# Tuning a minibinder against a GGDEF domain-containing protein

The target is a GGDEF domain-containing protein from Acinetobacter baumannii.

Target sequence: MICAAQDARTLGAVLYVDIDNFKTVNDARGHAVGDQLLRIAAGRLVAVVGAQGSVARLGGDEFVILLDDLGLDACGATARALAVAERIRATLADKMLIEDQRYYATTSIGVALTARLPSVESVHD

Starting binder sequence: MKEFALIVYGEDGSEFEFFYTITDEGLRLIRIESEKGKKVPKRILKNFKSEEYREALYEVLKEKLLNR

Predicted starting complex, target first:
Amino acid sequence: MICAAQDARTLGAVLYVDIDNFKTVNDARGHAVGDQLLRIAAGRLVAVVGAQGSVARLGGDEFVILLDDLGLDACGATARALAVAERIRATLADKMLIEDQRYYATTSIGVALTARLPSVESVHD
Amino acid sequence: MKEFALIVYGEDGSEFEFFYTITDEGLRLIRIESEKGKKVPKRILKNFKSEEYREALYEVLKEKLLNR
């Protein structure tokens, strides 16, 4: 019996998210504030991505997002992945309140479709 | 053989550590660690085990992993 697996031709994507100013926050306010920023960021990413994918973190300041079921067409899949990337950029740019101070994150986001198709390279915000 | 971890987030805020080794042929998932009694949702596990996603993940991360 074929398990309830997804269609093998369904495209996915990997998004790489780097928080541009994270080192500056650590240097200026200490690692405890930086850790809180990462926790808030992770929560927001999980909320944006939901069941459409998965959120992971590498090291202290980099996030990786896997997106599922972006369709069969590379152009459409790229457009959908970029739409998610824009939502991520927007939600991380919203105010974060940490120890009575306001923080705003800017991000650089790279996008790669799964390895089965040639894909559009990353888009800078 | 280099080893690194991803902290993978569950929908309920659970955190899972996925350990990978870096080979000449790409990423290989070698183990998963989590809080006692917690299981990785099947949907998430499928994605992080998938060859297509591991290849895409390696391509996105290789510069960072090789420079660390």
């Amino acid at each position: 019996m074929i398990c309830a697996a997804q269609d093998a031709r369904t495209l996915g994507a990997v998004l790489y998210v780097d928080i541009d100013n994270f080192k500056t926050v650590n240097d200026a306010r200490g690692h405890a504030v930086g850790d809180q920023l990462l926790r808030i960021a992770a929560g927001r990413l999980v909320a944006v991505v939901g069941a459409q994918g998965s959120v992971a973190r590498l090291g202290g300041d980099e996030f990786v997002i896997l997106l599922d079921d972006l369709g069969l067409d590379a152009c459409g899949a790229t457009a959908r992945a970029l739409a998610v990337a824009e939502r991520i950029r927007a939600t991380l740019a919203d105010k974060m309140l940490i120890e009575d101070q306001r923080y705003y994150a800017t991000t650089s986001i790279g996008v790669a479709l799964t390895a089965r198709l040639p894909s559009v390279e990353s888009v800078h915000d | 053989m280099k080893e690194f971890a991803l902290i993978v987030y569950g929908e309920d805020g659970s955190e899972f550590e996925f350990f990978y080794t870096i080979t000449d042929e790409g990423l290989r998932l070698i183990r998963i660690e989590s809080e006692k009694g917690k299981k990785v949702p099947k949907r998430i596990l499928k994605n992080f085990k998938s060859e297509e996603y591991r290849e895409a993940l390696y391509e996105v991360l290789k510069e960072k992993l090789l420079n660390r």

All structures and effects of substitutions described here are computed predictions rather than measurements.

## Variant 1

If the binder changes leucine 6 to asparagine, isoleucine 7 to methionine and phenylalanine 48 to serine, does predicted binding suffer?

Yes, severely, so the starting design remains the reference, meaning the best design so far. In the binder's first helix, Phe48 covers target Ser54, Ala56 and Leu66, whereas serine makes no lasting contact. On the first strand, Asn6 loses target Ala56, while Met7 keeps the backbone hydrogen bond to target Arg57. The binder shifts, plausibly because it has lost so much nonpolar surface.

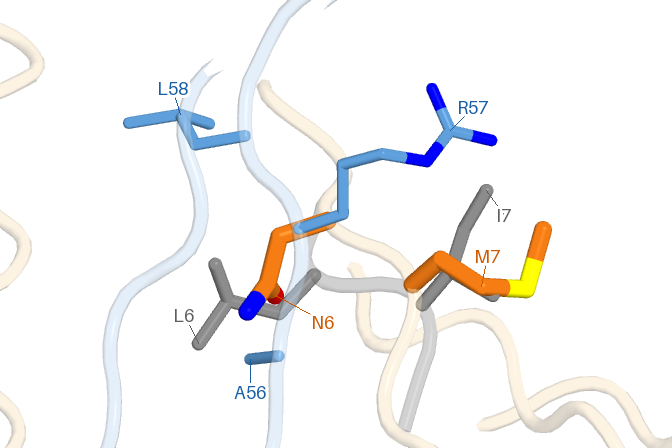
Leucine 6 to asparagine and isoleucine 7 to methionine, with old side chains gray, new ones orange, and target Ala56, Arg57 and Leu58 blue. Throughout, dashed lines are the polar contacts of just the one model drawn; the text goes by what most predictions agree on, which may be fewer bonds.

## Variant 2

Is changing isoleucine 7 to threonine and phenylalanine 48 to tryptophan predicted to improve on the reference?

Yes, it is a predicted improvement, and both substitutions carry forward. Binder Trp48 keeps the old ring's contacts, reaches target Val64 and hydrogen-bonds to target Ser54. Its larger ring, with one polar nitrogen, seems suited to a nonpolar patch bordered by serine. Binder Thr7 no longer rests against target Arg57 but preserves their backbone bond. Neither substitution is tested alone.

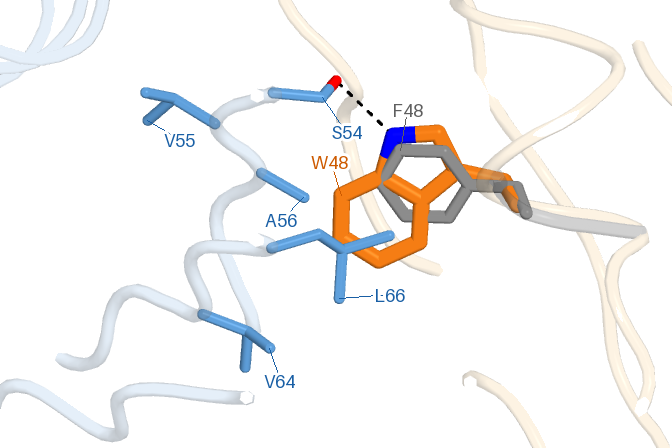
Phenylalanine 48 to tryptophan, beside target Ser54, Ala56, Val64 and Leu66.

## Variant 3

Is the variant with valine 8 to phenylalanine and glutamate 52 to glycine predicted to bind more strongly?

No, it appears to bind far more weakly. On the binder's strand, Phe8 spreads from target Ala56 onto Ser54 and Leu66, and binder Trp48 stops packing against Ser54, suggesting that the rings compete for space. Gly52 only grazes target Ala115, where glutamate sits snugly, and glycine may also loosen the binder's second helix.

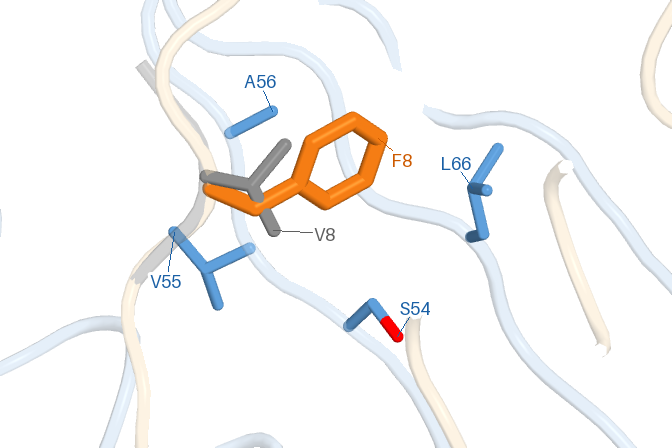
Valine 8 to phenylalanine, near target Ser54, Ala56 and Leu66.

## Variant 4

Would changing arginine 43 to tryptophan and tyrosine 53 to leucine hurt the binder's modelled grip?

Yes, predicted binding weakens. In the binder's second helix, Tyr53 touches target Leu66 and Thr114 and hydrogen-bonds to Asp68 and the Leu67 backbone. Leucine, lacking the ring and hydroxyl, keeps only Leu66. In the first helix, Trp43 leans on target Ser54 but gives up arginine's bond to the target's Gly53 backbone. The lost hydrogen bonds are a likely cost.

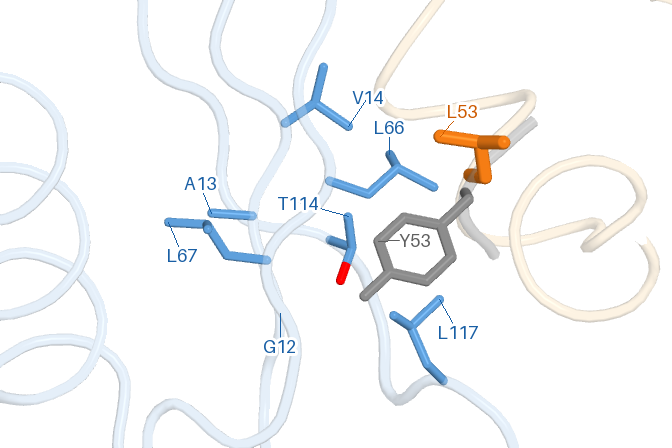
Tyrosine 53 to leucine, with target Leu66, Leu67 and Thr114.

## Variant 5

If the binder changes leucine 57 to tyrosine, leucine 65 to asparagine and arginine 68 to aspartate, is binding expected to suffer?

Yes, the predicted loss is large. Binder Arg68, at the chain's end, forms a salt bridge with target Glu62 that negatively charged aspartate cannot replace. In the second helix, Tyr57 still meets target Val64, but binder Leu61 leaves target Tyr16, perhaps displaced by the added bulk. Binder position 65 makes no stable contact either way.

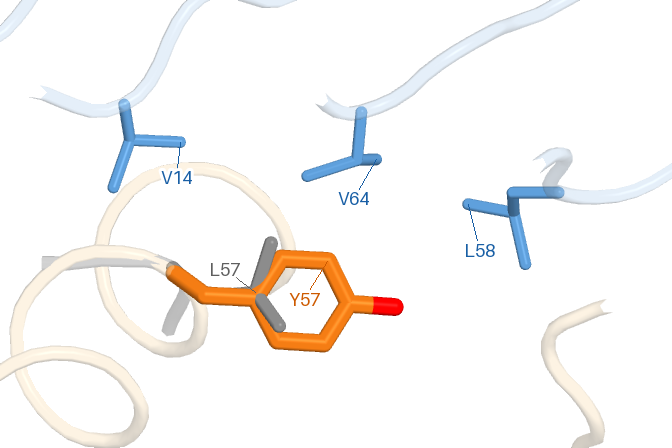
Leucine 57 to tyrosine, among target Val14, Leu58 and Val64.

## Variant 6

Do arginine 43 to lysine, asparagine 47 to leucine and tyrosine 58 to tryptophan make a predicted improvement on the reference?

Yes, and all three enter the new reference. In the binder's first helix, Leu47 trades a hydrogen bond to target Asp68 for packing against Gly53 and Asp68. Binder Lys43 bonds to the target backbone at Ala51 instead of Gly53. Closer packing may help, but the contacts cannot apportion credit, and neither residue at binder position 58 holds the target.

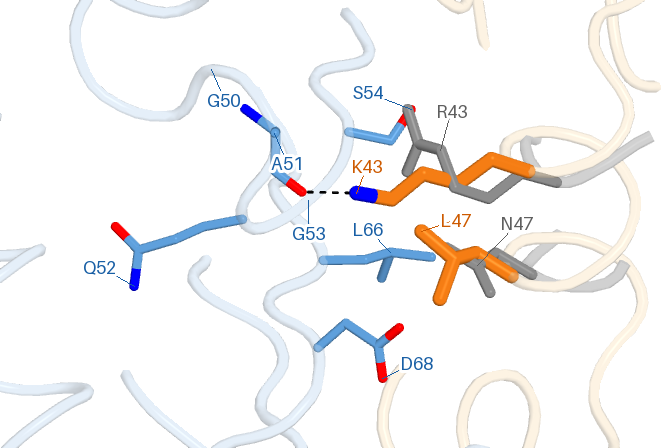
Arginine 43 to lysine and asparagine 47 to leucine, near target Ala51, Gly53 and Asp68.

## Variant 7

Is stronger binding predicted with valine 8 to phenylalanine and tyrosine 53 to aspartate?

No, predicted binding is much weaker. Binder Asp53 loses all of tyrosine's contacts with target Gly12, Leu66, Leu67, Asp68 and Thr114. A short acid is probably a poor match for nonpolar residues beside another aspartate. Binder Phe8 adds a contact with target Ser54, but the binder moves and its Leu47 leaves target Gly53 and Asp68.

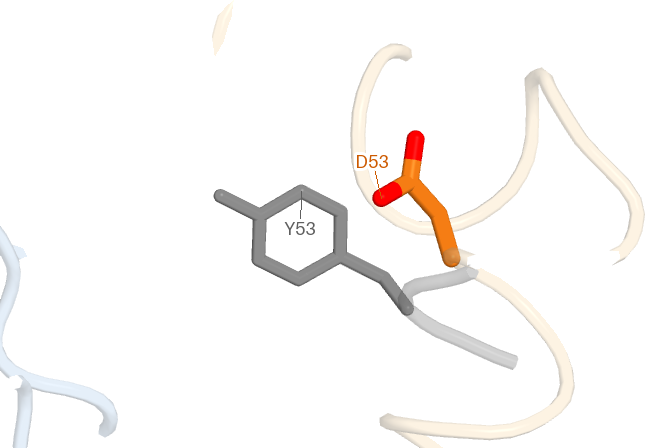
Tyrosine 53 to aspartate, with the old binder overlaid on the new pose and no target residue near enough to draw.

## Variant 8

Would glutamate 25 to threonine and lysine 64 to arginine hurt the predicted grip on the target?

No, binding should hold steady, and the reference stays unchanged. Late in the binder's second helix, Arg64 preserves the salt bridge with target Glu62 and adds packing and a hydrogen bond with target Tyr16, without evident benefit. Binder position 25 lies in a loop and engages the target in neither form.

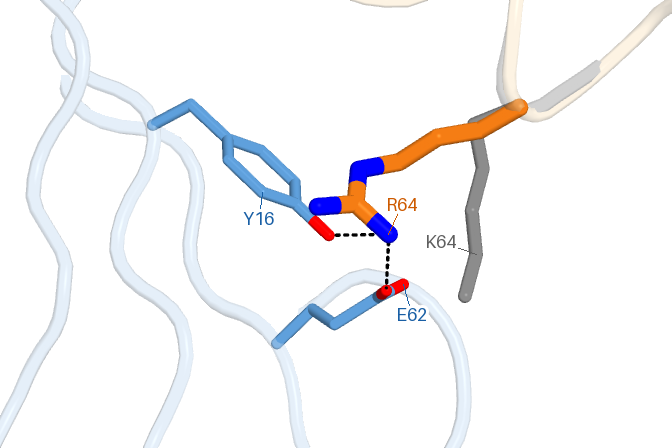
Lysine 64 to arginine, beside target Tyr16 and Glu62.

## Variant 9

If the binder changes glutamate 25 to serine, glutamate 52 to leucine and tyrosine 53 to leucine, does computed binding suffer?

Yes, greatly. Binder Leu52 gains target Val14 and Leu66, but Leu53 again keeps only Leu66 and forfeits both hydrogen bonds. Ser25 stays out of the interface. The binder settles into a different position, which suggests that extra nonpolar contact next door cannot replace tyrosine's anchoring.

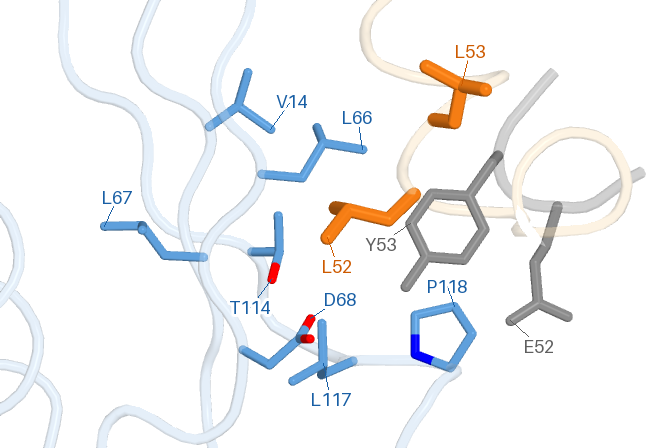
Glutamate 52 and tyrosine 53 to leucine, with the old binder overlaid on the new pose near target Val14, Leu66 and Thr114.

## Variant 10

Is the variant with glutamate 11 to isoleucine, tyrosine 53 to valine and lysine 64 to tryptophan a predicted improvement?

No, it is a step backward. Binder Val53 reaches only target Leu66. Binder Trp64 touches target Leu58 and hydrogen-bonds to Glu62, but lacks the charge for a salt bridge. In a binder loop, Ile11 loses a faint contact with target Gly50 and Ala51. The losses at positions 53 and 64 probably outweigh the new packing.

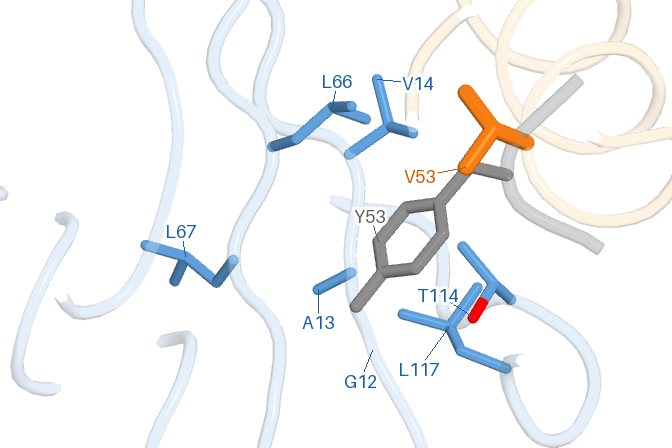
Tyrosine 53 to valine, with target Gly12, Leu66, Leu67 and Thr114.

## Variant 11

Are glutamate 51 to isoleucine and alanine 56 to serine predicted to strengthen binding?

No, the modelled binding is far weaker. In the binder's second helix, Ala56 nestles against target Val14 and Thr114, while serine instead bonds to the target's Leu113 backbone. Binder position 51 remains marginal. The unchanged binder Tyr53 loses target Gly12, Leu66 and its bond to Leu67, so these substitutions may disturb how the helix sits.

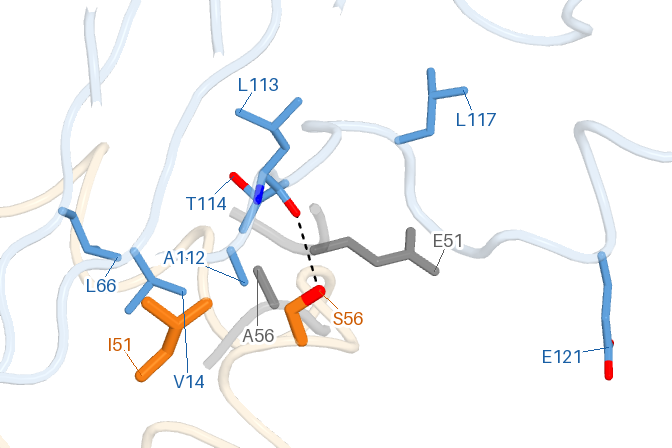
Alanine 56 to serine and glutamate 51 to isoleucine, near target Val14, Leu66, Leu113 and Thr114.

## Variant 12

Would threonine 7 to isoleucine, lysine 43 to arginine and glutamate 52 to serine loosen the modelled grip?

No, it should stay about the same, and the reference is retained. The binder's restored Ile7 and Arg43 regain packing against target Arg57 and Ala51, respectively. However, Ser52 only brushes target Thr114, Ala115 and Leu117, and binder Trp48 loses target Val64. These effects may cancel, or each may matter little.

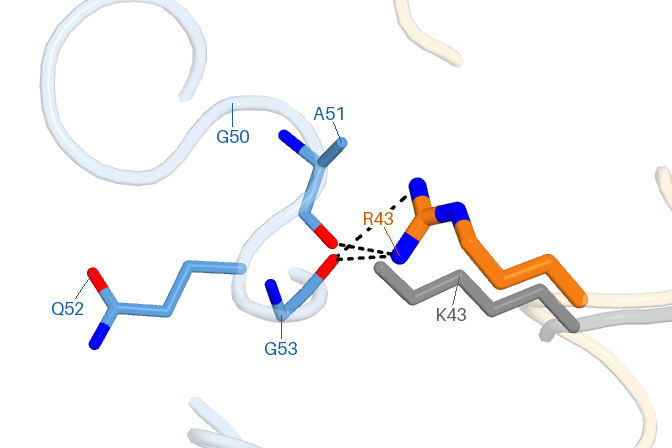
Lysine 43 to arginine, beside the target stretch from Gly50 to Gly53.

## Variant 13

If the binder changes tryptophan 48 to asparagine and glutamate 52 to phenylalanine, does predicted binding suffer?

Yes, it falls sharply. Binder Asn48 still hydrogen-bonds to target Ser54 but loses the packing across Ser54, Ala56, Val64 and Leu66. Binder Phe52 keeps target Leu117 and exchanges Thr114 for Arg9. Alongside the earlier serine at position 48, this suggests that a small polar side chain cannot replace the ring, even when it forms a hydrogen bond.

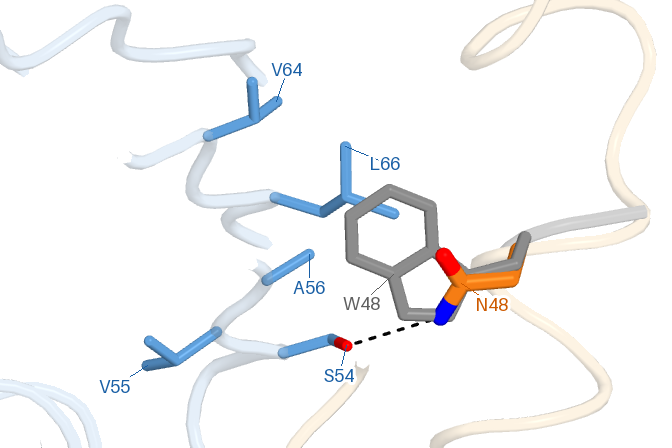
Tryptophan 48 to asparagine, facing target Ser54, Ala56, Val64 and Leu66.

## Variant 14

Are leucine 47 to proline and tyrosine 53 to histidine predicted to improve on the reference?

No, they are a predicted setback. Binder His53 mimics tyrosine fairly well, keeping both hydrogen bonds and touching target Leu66, Thr114 and Leu117, though packing against Gly12 and Leu67 disappears. Binder Pro47 loses target Gly53 and scarcely reaches Asp68. Proline also lacks the backbone hydrogen that helices rely on, so either substitution could be responsible.

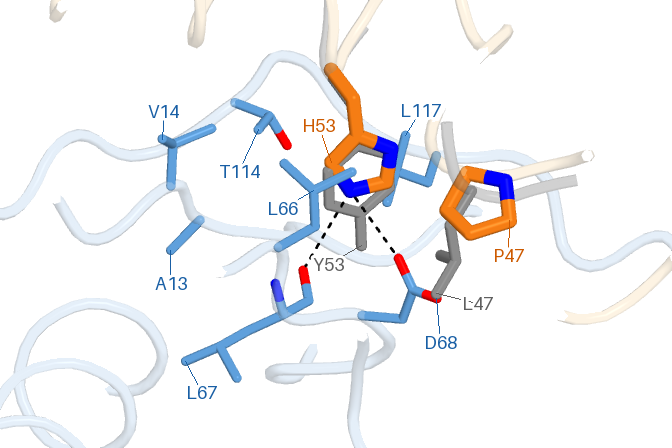
Tyrosine 53 to histidine and leucine 47 to proline, near target Leu66, Leu67, Asp68 and Thr114.

## Variant 15

Is the variant with glutamate 11 to leucine, leucine 47 to phenylalanine and leucine 57 to valine expected to bind more strongly?

No, it appears comparable and is not carried forward. Binder Phe47 adds target Ser54, Leu66 and Val120, while Leu11 settles against target Gly50. The shorter Val57 exchanges target Val64 for Val14. Broader contact brings no net gain here, and the contacts do not show why.

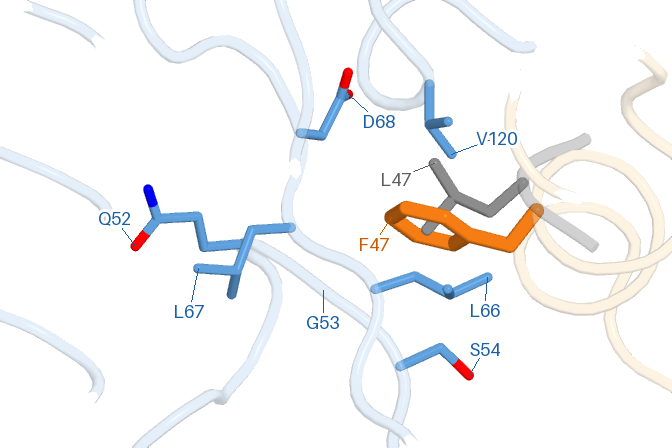
Leucine 47 to phenylalanine, among target Gly53, Ser54, Leu66, Asp68 and Val120.

## Variant 16

Would leucine 57 to methionine and valine 60 to methionine hurt the binder's predicted grip?

No, they improve it, and this variant becomes the reference. From the binder's second helix, Met57 keeps target Val64 and adds Val14 and Leu66. Met60 keeps target Val14 and Tyr16 and adds Val111 and Ala112. These long, flexible side chains seem to mould to the nonpolar face of the target's strands, together outweighing the lost salt bridge between binder Lys64 and target Glu62.

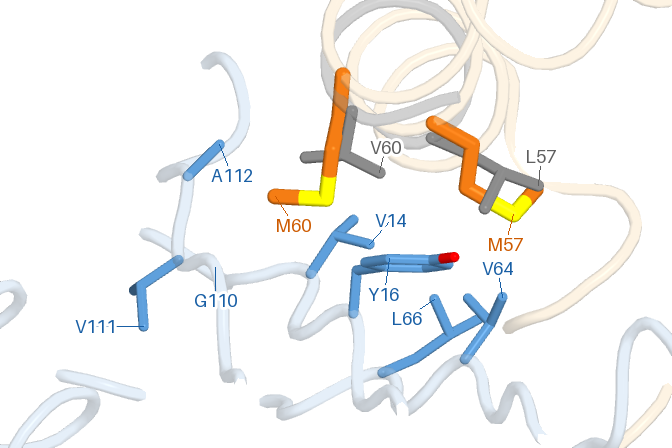
Leucine 57 and valine 60 to methionine, with target Val14, Tyr16, Val64, Leu66, Val111 and Ala112.

## Variant 17

If the binder changes glutamate 52 to serine, tyrosine 53 to lysine and methionine 57 to phenylalanine, is binding expected to suffer?

Yes, by a wide margin. Binder Lys53 retains none of tyrosine's contacts, and Ser52 keeps target Leu117 but loses Ala115 and Pro118. Binder Phe57 holds target Val64 while trading Val14 and Leu66 for Tyr16. The salt bridge from binder Arg68 to target Glu62 also breaks, suggesting a poorer fit along the whole helix.

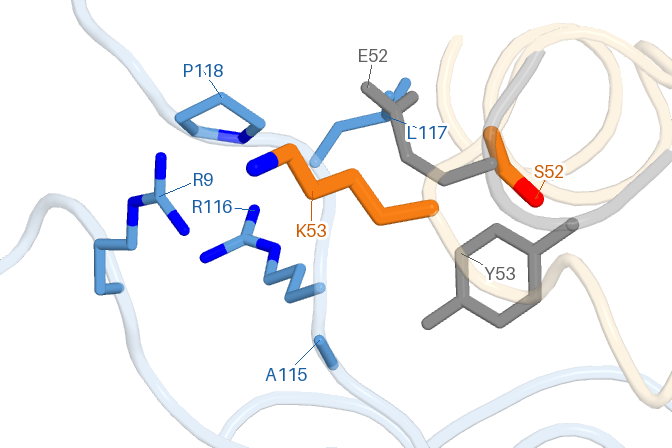
Tyrosine 53 to lysine and glutamate 52 to serine, with the old binder overlaid on the new pose near target Ala115, Leu117 and Pro118.

## What this target wants from a binder

The best design is variant 16, predicted to bind far better than the start. It carries Thr7 and Trp48 from variant 2, Lys43, Leu47 and Trp58 from variant 6, and its own Met57 and Met60.

Final binder sequence: MKEFALTVYGEDGSEFEFFYTITDEGLRLIRIESEKGKKVPKKILKLWKSEEYREAMWEMLKEKLLNR

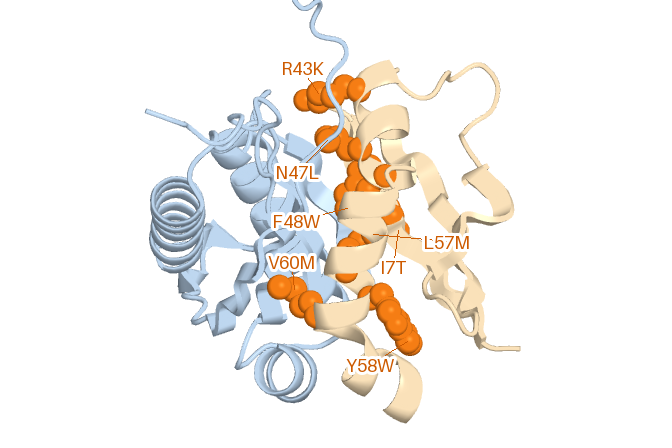
The final complex, with the target pale blue, the binder pale orange and side chains that differ from the start as orange spheres.

Because substitutions come in groups, preferences at single positions are inferences. The predictions favor a binder strand whose positions 7 and 9 pair with the target backbone at Arg57 and Val55. Threonine or isoleucine serves at 7, while Tyr9, never varied, also covers target Ala42 and Val46.

On the binder's helices, they favor a large aromatic at 48, particularly tryptophan, over target Ala56, Val64 and Leu66, and tyrosine at 53 to combine packing with a bond to the target's Leu67 backbone. Small alanine suits 56, and flexible methionines suit 57 and 60. The binder's edges allow more choice: lysine or arginine at 43 and 64, and leucine or phenylalanine at 47. Its Arg68 supplies a positive charge for target Glu62.

The predictions argue against small polar residues at binder position 48 and every tested replacement of Tyr53. Phenylalanine at 8, aromatics at 57, proline at 47, serine at 56 and aspartate at 68 also appear only in variants predicted to bind more weakly. Above all, the predictions favor extending nonpolar packing while keeping the binder's rings at 48 and 53 seated.